Nanobody variants against an Akkermansia PDZ domain-containing protein

The target was a PDZ domain-containing protein from Akkermansia: MPEDLGRALVIVKVQKDGPCSSAGILPGDVLLMAGGNKVDGVEKLERLLPSSGKLTVTVRRNQENRKVDLQF

The starting nanobody, numbered sequentially along the chain, was: QLQLVESGGGLVQAGGSLRLSCTASGRTIYMGWFRQGPGKEREFVALISRSGRDTYYADSVKGRFTISRDNAKNTLYLQMNSLKSEDTAVYYCAAELLGHEYIGAFDYWGKGTRVTVSS

Computed backbone of the complex, before any changes:
Amino acid sequence: MPEDLGRALVIVKVQKDGPCSSAGILPGDVLLMAGGNKVDGVEKLERLLPSSGKLTVTVRRNQENRKVDLQF
Amino acid sequence: QLQLVESGGGLVQAGGSLRLSCTASGRTIYMGWFRQGPGKEREFVALISRSGRDTYYADSVKGRFTISRDNAKNTLYLQMNSLKSEDTAVYYCAAELLGHEYIGAFDYWGKGTRVTVSS
């Protein structure tokens, strides 16, 4: 574990029938990467979200990193 | 600025129970517990909304751990029952000061409280 406990971006709500729900993302998942970029803030994540198409995200759950594709 | 102080950690036998507390120095929105076991990365344990109505748990603790909060005392709790050796970790209290709709930005962390579960 890095000694730096900096910001953790945690999914706290998943919109019913949205891209995250369809991809199996759950509340409690820790968001690490989106579109090949480390995500260290909500504002950065919002800039990475496409209006349509696929976005690959990496979340951490149960001691495992999980790459999933979000379809918009 | 915001300070979080955990307490309640200790040595406990497998099958036992512990209750962790975390006192915040001010008002918070989402709060949660994370833990880091020996040789492991920090992992999510549980989170709770300000109202207390929305709670979520890691699969490994569902049914055994209960998160709660008392906003009048600015205190977060974790009731841990049926403890297993795999629950051995430093437990961290974490908080979000400014709410976002779908993402919690947990910027504030306590120093942690150690829980050791002996078999």

All structures and binding effects were computed, not measured.

The first design changed nanobody Y to G at position 102. The tyrosine had packed against target K13 and Q15 and made a backbone hydrogen bond with V12. The variant was predicted to perform on par with the start, which remained the working design. Glycine paired with the backbones of target V12 and K13, suggesting that the main chain mattered more here than the ring.

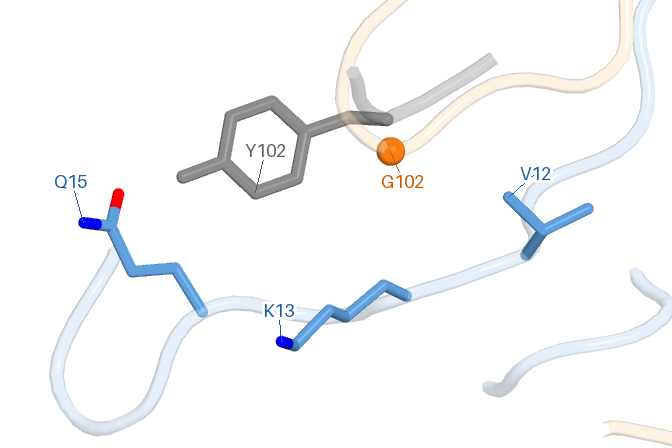
Y to G at position 102 beside target V12, K13 and Q15, with the old side chain gray, the new orange and the target blue. Here and below, any dashes link polar atoms that lie close in one sampled model; the description keeps to bonds found in a majority of the models.

Next came Y to F at position 56, H to W at 100 and D to I at 107. The original residues had touched target P27, V42 and R7, respectively, the last through a salt bridge. Predicted binding weakened sharply, and no reliable pose emerged. Losing the charge pair may have contributed, but the mutations could not be separated.

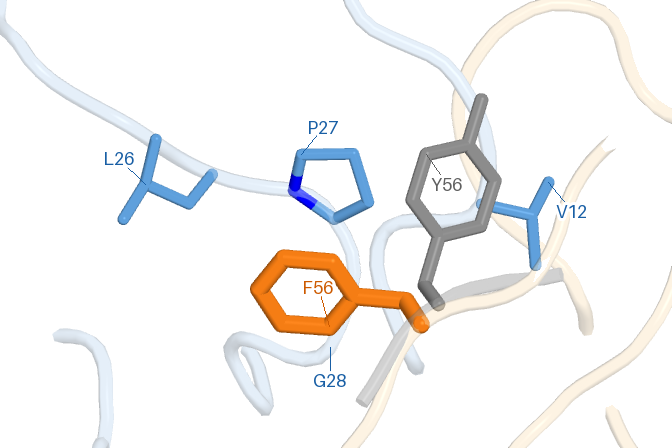
Y to F at position 56, near target V12, P27 and G28.

Another design combined Y to D at position 102, G to M at 104 and F to E at 106, where the backbone had paired with target V12, V10 and A8. It ranked far below the working design for predicted binding and could not be placed with confidence. The new side chains may together have disturbed that strand pairing.

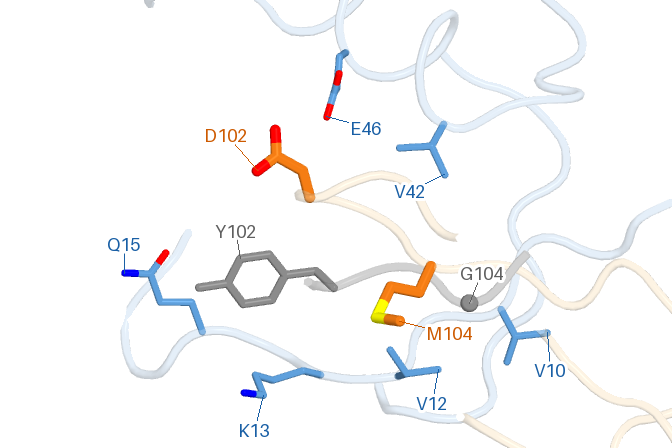
Y to D at position 102 and G to M at 104, laid onto the earlier pose near target V10, V12 and K13.

Changing Y to F at position 30 removed the hydroxyl from a ring resting on target V12. The computed outcome was essentially no change. Phenylalanine kept the contact, so the hydroxyl seemed dispensable.

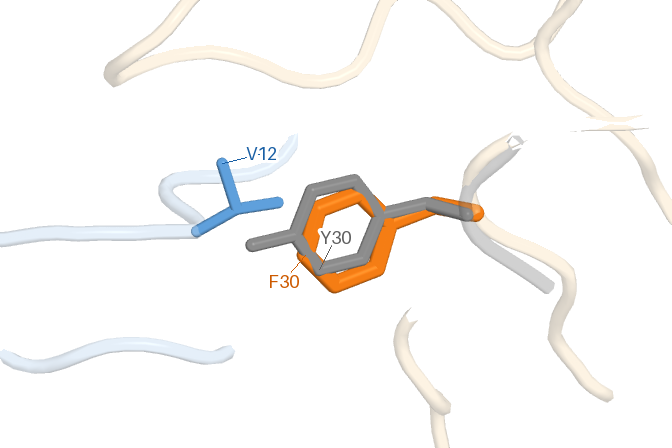
Y to F at position 30, beside target V12.

Y to F at position 56 returned with H to Y at 100 and F to G at 106. The old side chains had lain against target P27, V42 and V10, respectively. This variant performed far worse in the prediction, with no dependable pose. Glycine could have left V10 uncovered and loosened the paired backbone, although its effect was not isolated.

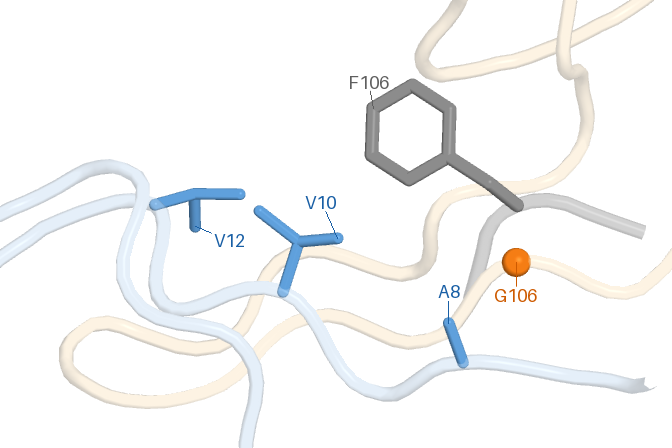
F to G at position 106, with target A8, V10 and V12.

A single mutation, F to Y at position 106, added a hydroxyl to the ring on target V10. Predicted binding held steady, and the starting design was kept. Tyrosine preserved both that packing and the backbone bond to target A8.

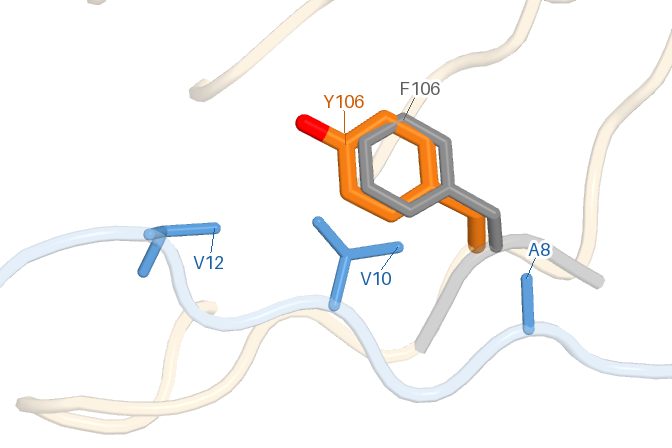
F to Y at position 106, with target A8, V10 and V12.

The next design carried I to Y at position 29, Y to L at 102 and A to P at 105. Nanobody I29 had no consistent partner, Y102 lay against target K13 and Q15, and A105 grazed target A8 and L9. It ranked far lower for predicted binding, and its pose was uncertain. Proline fits poorly within paired strands, making it a plausible but unproven cause.

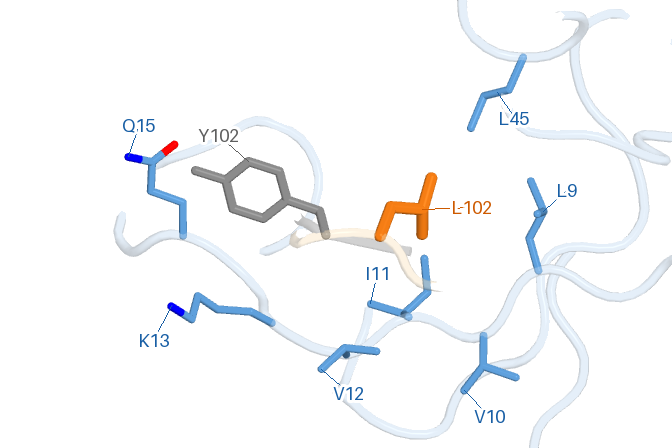
Y to L at position 102, near target V12, K13 and Q15.

F to Q at position 106 replaced the ring on target V10 with a polar amide. The outcome was a loss of predicted binding. There was no trustworthy pose to inspect, but the result suggested that this position prefers a hydrophobic side chain.

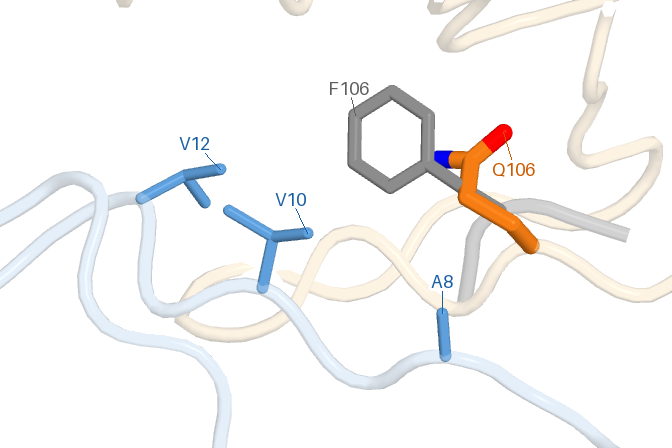
F to Q at position 106, with target A8, V10 and V12.

L to R at position 47 was then combined with H to W at 100 and G to V at 104. The leucine had brushed target V10, I11, V12 and G28, the histidine had touched V42, and the glycine had paired with V10. The variant was predicted to perform far worse and had no reliable placement. Added bulk or charge against this largely nonpolar surface may have been responsible.

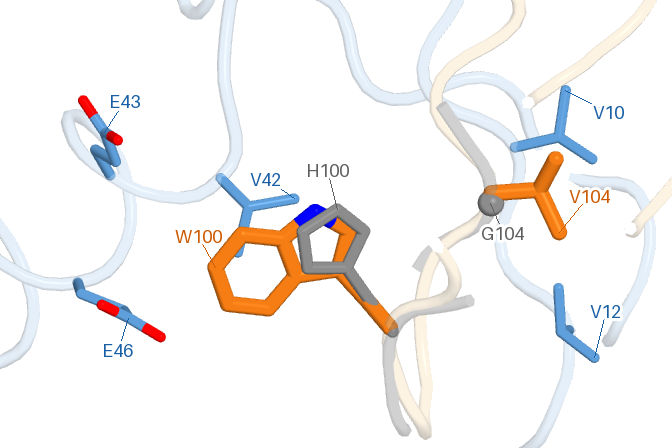
G to V at position 104 and H to W at 100, near target V10, V12 and V42.

G to A at position 104 added a methyl group where the backbone bonded to target V10. Predicted binding improved greatly, and this became the working design. The bond persisted, while nanobody F34, F44 and L47 gained packing on target A8, V30 and V10, respectively. Nanobody I103 lost its packing on target L45, as did W109 on target L5. Alanine probably steadied the strand, being less flexible than glycine yet still small.

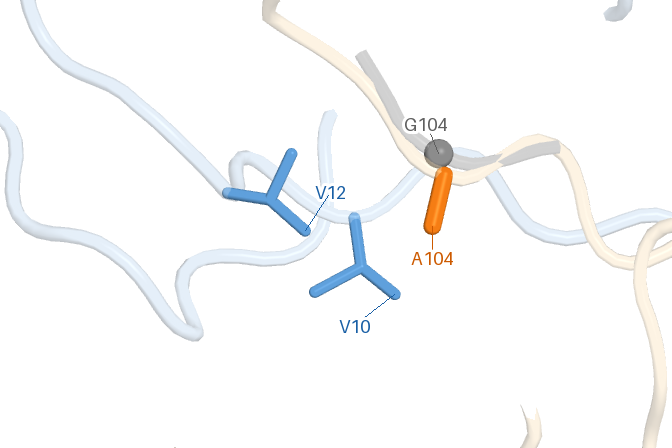
G to A at position 104, beside target V10 and V12.

On that background came Y to H at position 30, A to R at 105 and F to L at 106. The two rings had covered target V12 and V10, while the alanine barely reached A8 and V42. The variant ranked about equally for predicted binding and was not kept. Histidine retained target V12, arginine reached L9 and V42, and leucine packed on A8 instead of V10. Gains and losses may have cancelled.

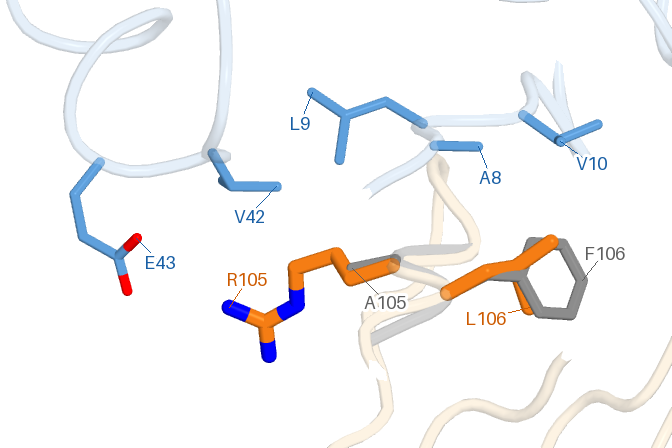
F to L at position 106 and A to R at 105, near target A8, L9, V10 and V42.

Another design joined Y to G at position 56, Y to F at 102 and F to Y at 106. Nanobody Y56 had packed on target V12 and P27 and hydrogen-bonded to the V12 backbone, while the other rings touched target K13 and V10. The computed outcome was a loss. Both replacement rings kept their partners, but glycine made no lasting contact, so removing Y56 plausibly contributed.

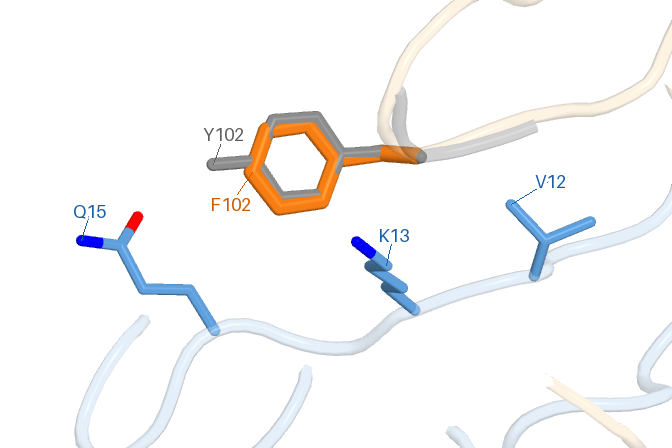
Y to F at position 102, with target V12, K13 and Q15.

F to Y at position 106, the ring on target V10, was then tried alone with nanobody A104 in place. It performed far worse than the working design in the prediction. Its own contacts survived, but nanobody F44 lost target V30, and Y56 lost its packing and hydrogen bond with target V12. The hydroxyl tolerated earlier apparently did not suit the interface formed around A104.

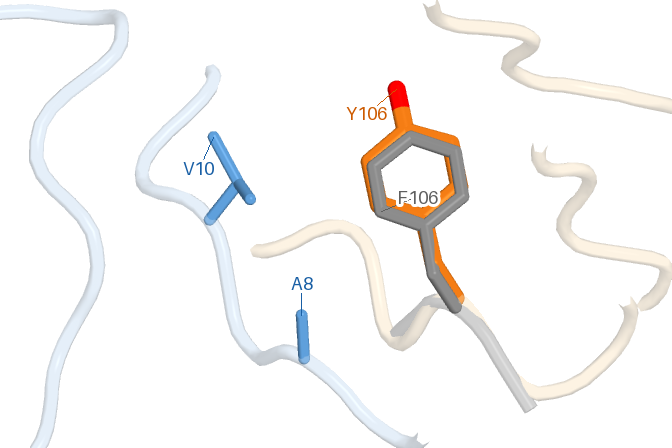
F to Y at position 106, beside target A8 and V10.

Y to E at position 102 put an acid where the ring had rested on target K13. Predicted binding weakened. Glutamate kept the backbone bonds and K13 packing and added a hydrogen bond to target Q15, so the contacts did not explain the loss.

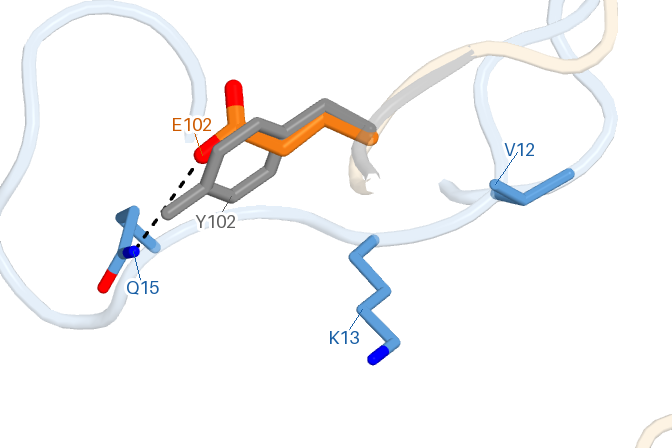
Y to E at position 102, with target V12, K13 and Q15.

D to W at position 107 replaced the salt-bridge partner of target R7. The variant ranked lower for predicted binding. Tryptophan lay against R7, but that packing apparently could not substitute for the charge pair.

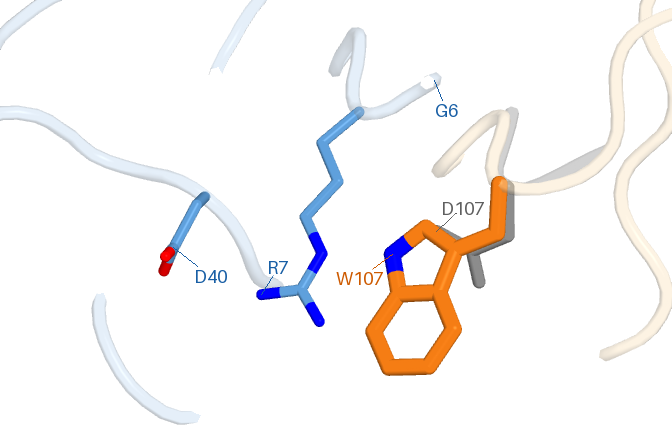
D to W at position 107, with target G6, R7 and D40.

A to Q at position 105 lengthened a side chain that had only skimmed target A8 and V42. The predicted outcome was an improvement, and this became the working design. Glutamine packed against target R7 and V42 and hydrogen-bonded to the V42 backbone. Its reach and polar tip likely supplied what alanine could not.

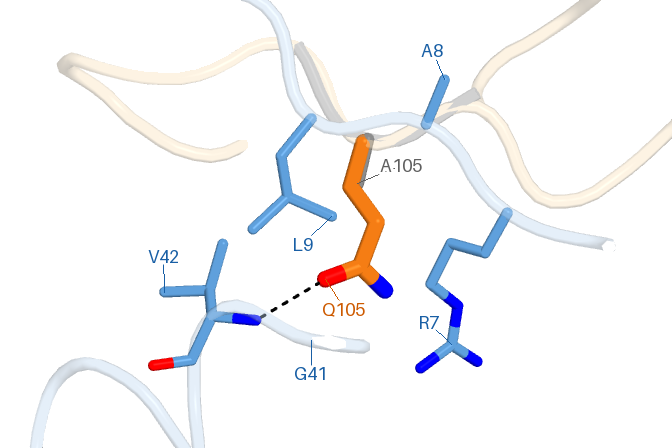
A to Q at position 105, near target R7, A8 and V42.

E to G at position 101 removed a side chain that formed a salt bridge with target K13. The variant was predicted to perform on par with the working design and was set aside. Glycine only grazed target V12. The bridge was apparently worth little, as is common for solvent-exposed charge pairs.

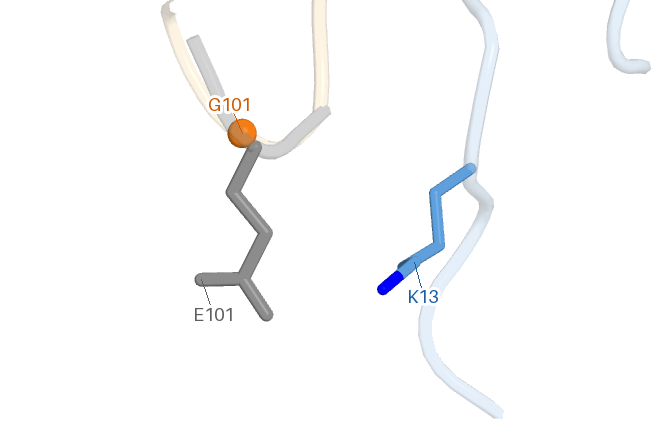
E to G at position 101, beside target K13.

Y to F at position 102 was next joined by I to F at 103 and F to Y at 106. The isoleucine had sat among target L9, I11 and V42, and the rings on K13 and V10. Modelled binding weakened. Nanobody F103 additionally reached target L45, but F44 lost target V10 and Y56 lost target V12. That last loss echoed Y106 alone on the A104 background, so F103 could not be singled out.

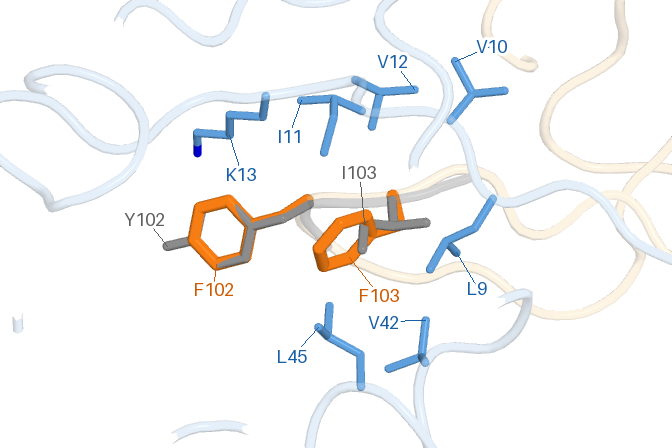
I to F at position 103 and Y to F at 102, near target L9, I11, K13, V42 and L45.

L to T at position 98 and G to P at 99 came with F to L at 106. Of the old residues, only the phenylalanine had steady contacts, packing on target V10 and pairing with A8. The variant ranked higher for predicted binding and became the working design. Leucine kept the backbone bond and packed on target A8, while threonine and proline made no lasting contact. Proline may have stiffened the loop, but no single mutation could be credited.

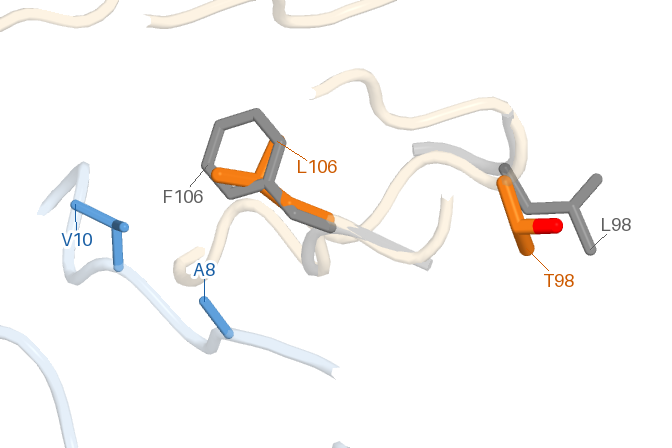
F to L at position 106 and L to T at 98, with target A8 and V10.

The best design overall carried T98, P99, A104, Q105 and L106 and ranked far above the start for predicted binding: QLQLVESGGGLVQAGGSLRLSCTASGRTIYMGWFRQGPGKEREFVALISRSGRDTYYADSVKGRFTISRDNAKNTLYLQMNSLKSEDTAVYYCAAELTPHEYIAQLDYWGKGTRVTVSS

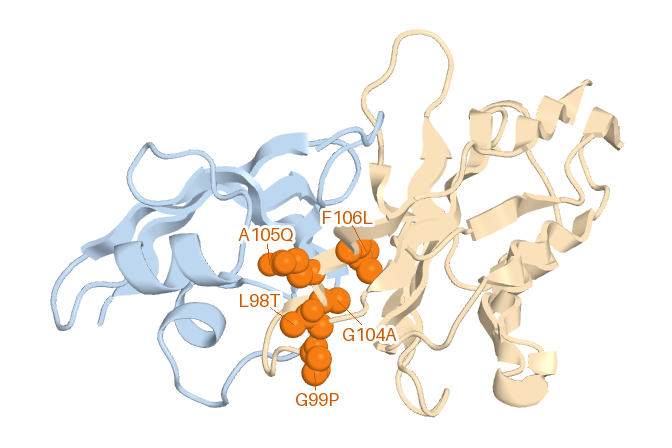
The whole final complex, with the target pale blue, the nanobody pale orange and side chains that differ from the start as orange spheres.

The predictions favored a nanobody whose backbone at 102, 104 and 106 paired with the target stretch from A8 to K13. Along that strand they favored alanine at 104, glutamine at 105 reaching target V42, and hydrophobic leucine or phenylalanine at 106, with I103 retained among target L9, I11 and V42. Aspartate at 107 suited target R7. Nearby, nanobody F34, F44, L47 and Y56 covered the nonpolar surface around target V10 and V12, whereas the side chains at 101 and 102 could each be removed at little predicted cost. The predictions argued against glutamate at 102, glutamine at 106, tyrosine at 106 alongside A104, and trading the acid at 107 for bulk. Larger residues at 104, proline at 105 and glycine at 56 also looked unfavorable, although each was tested only in combination.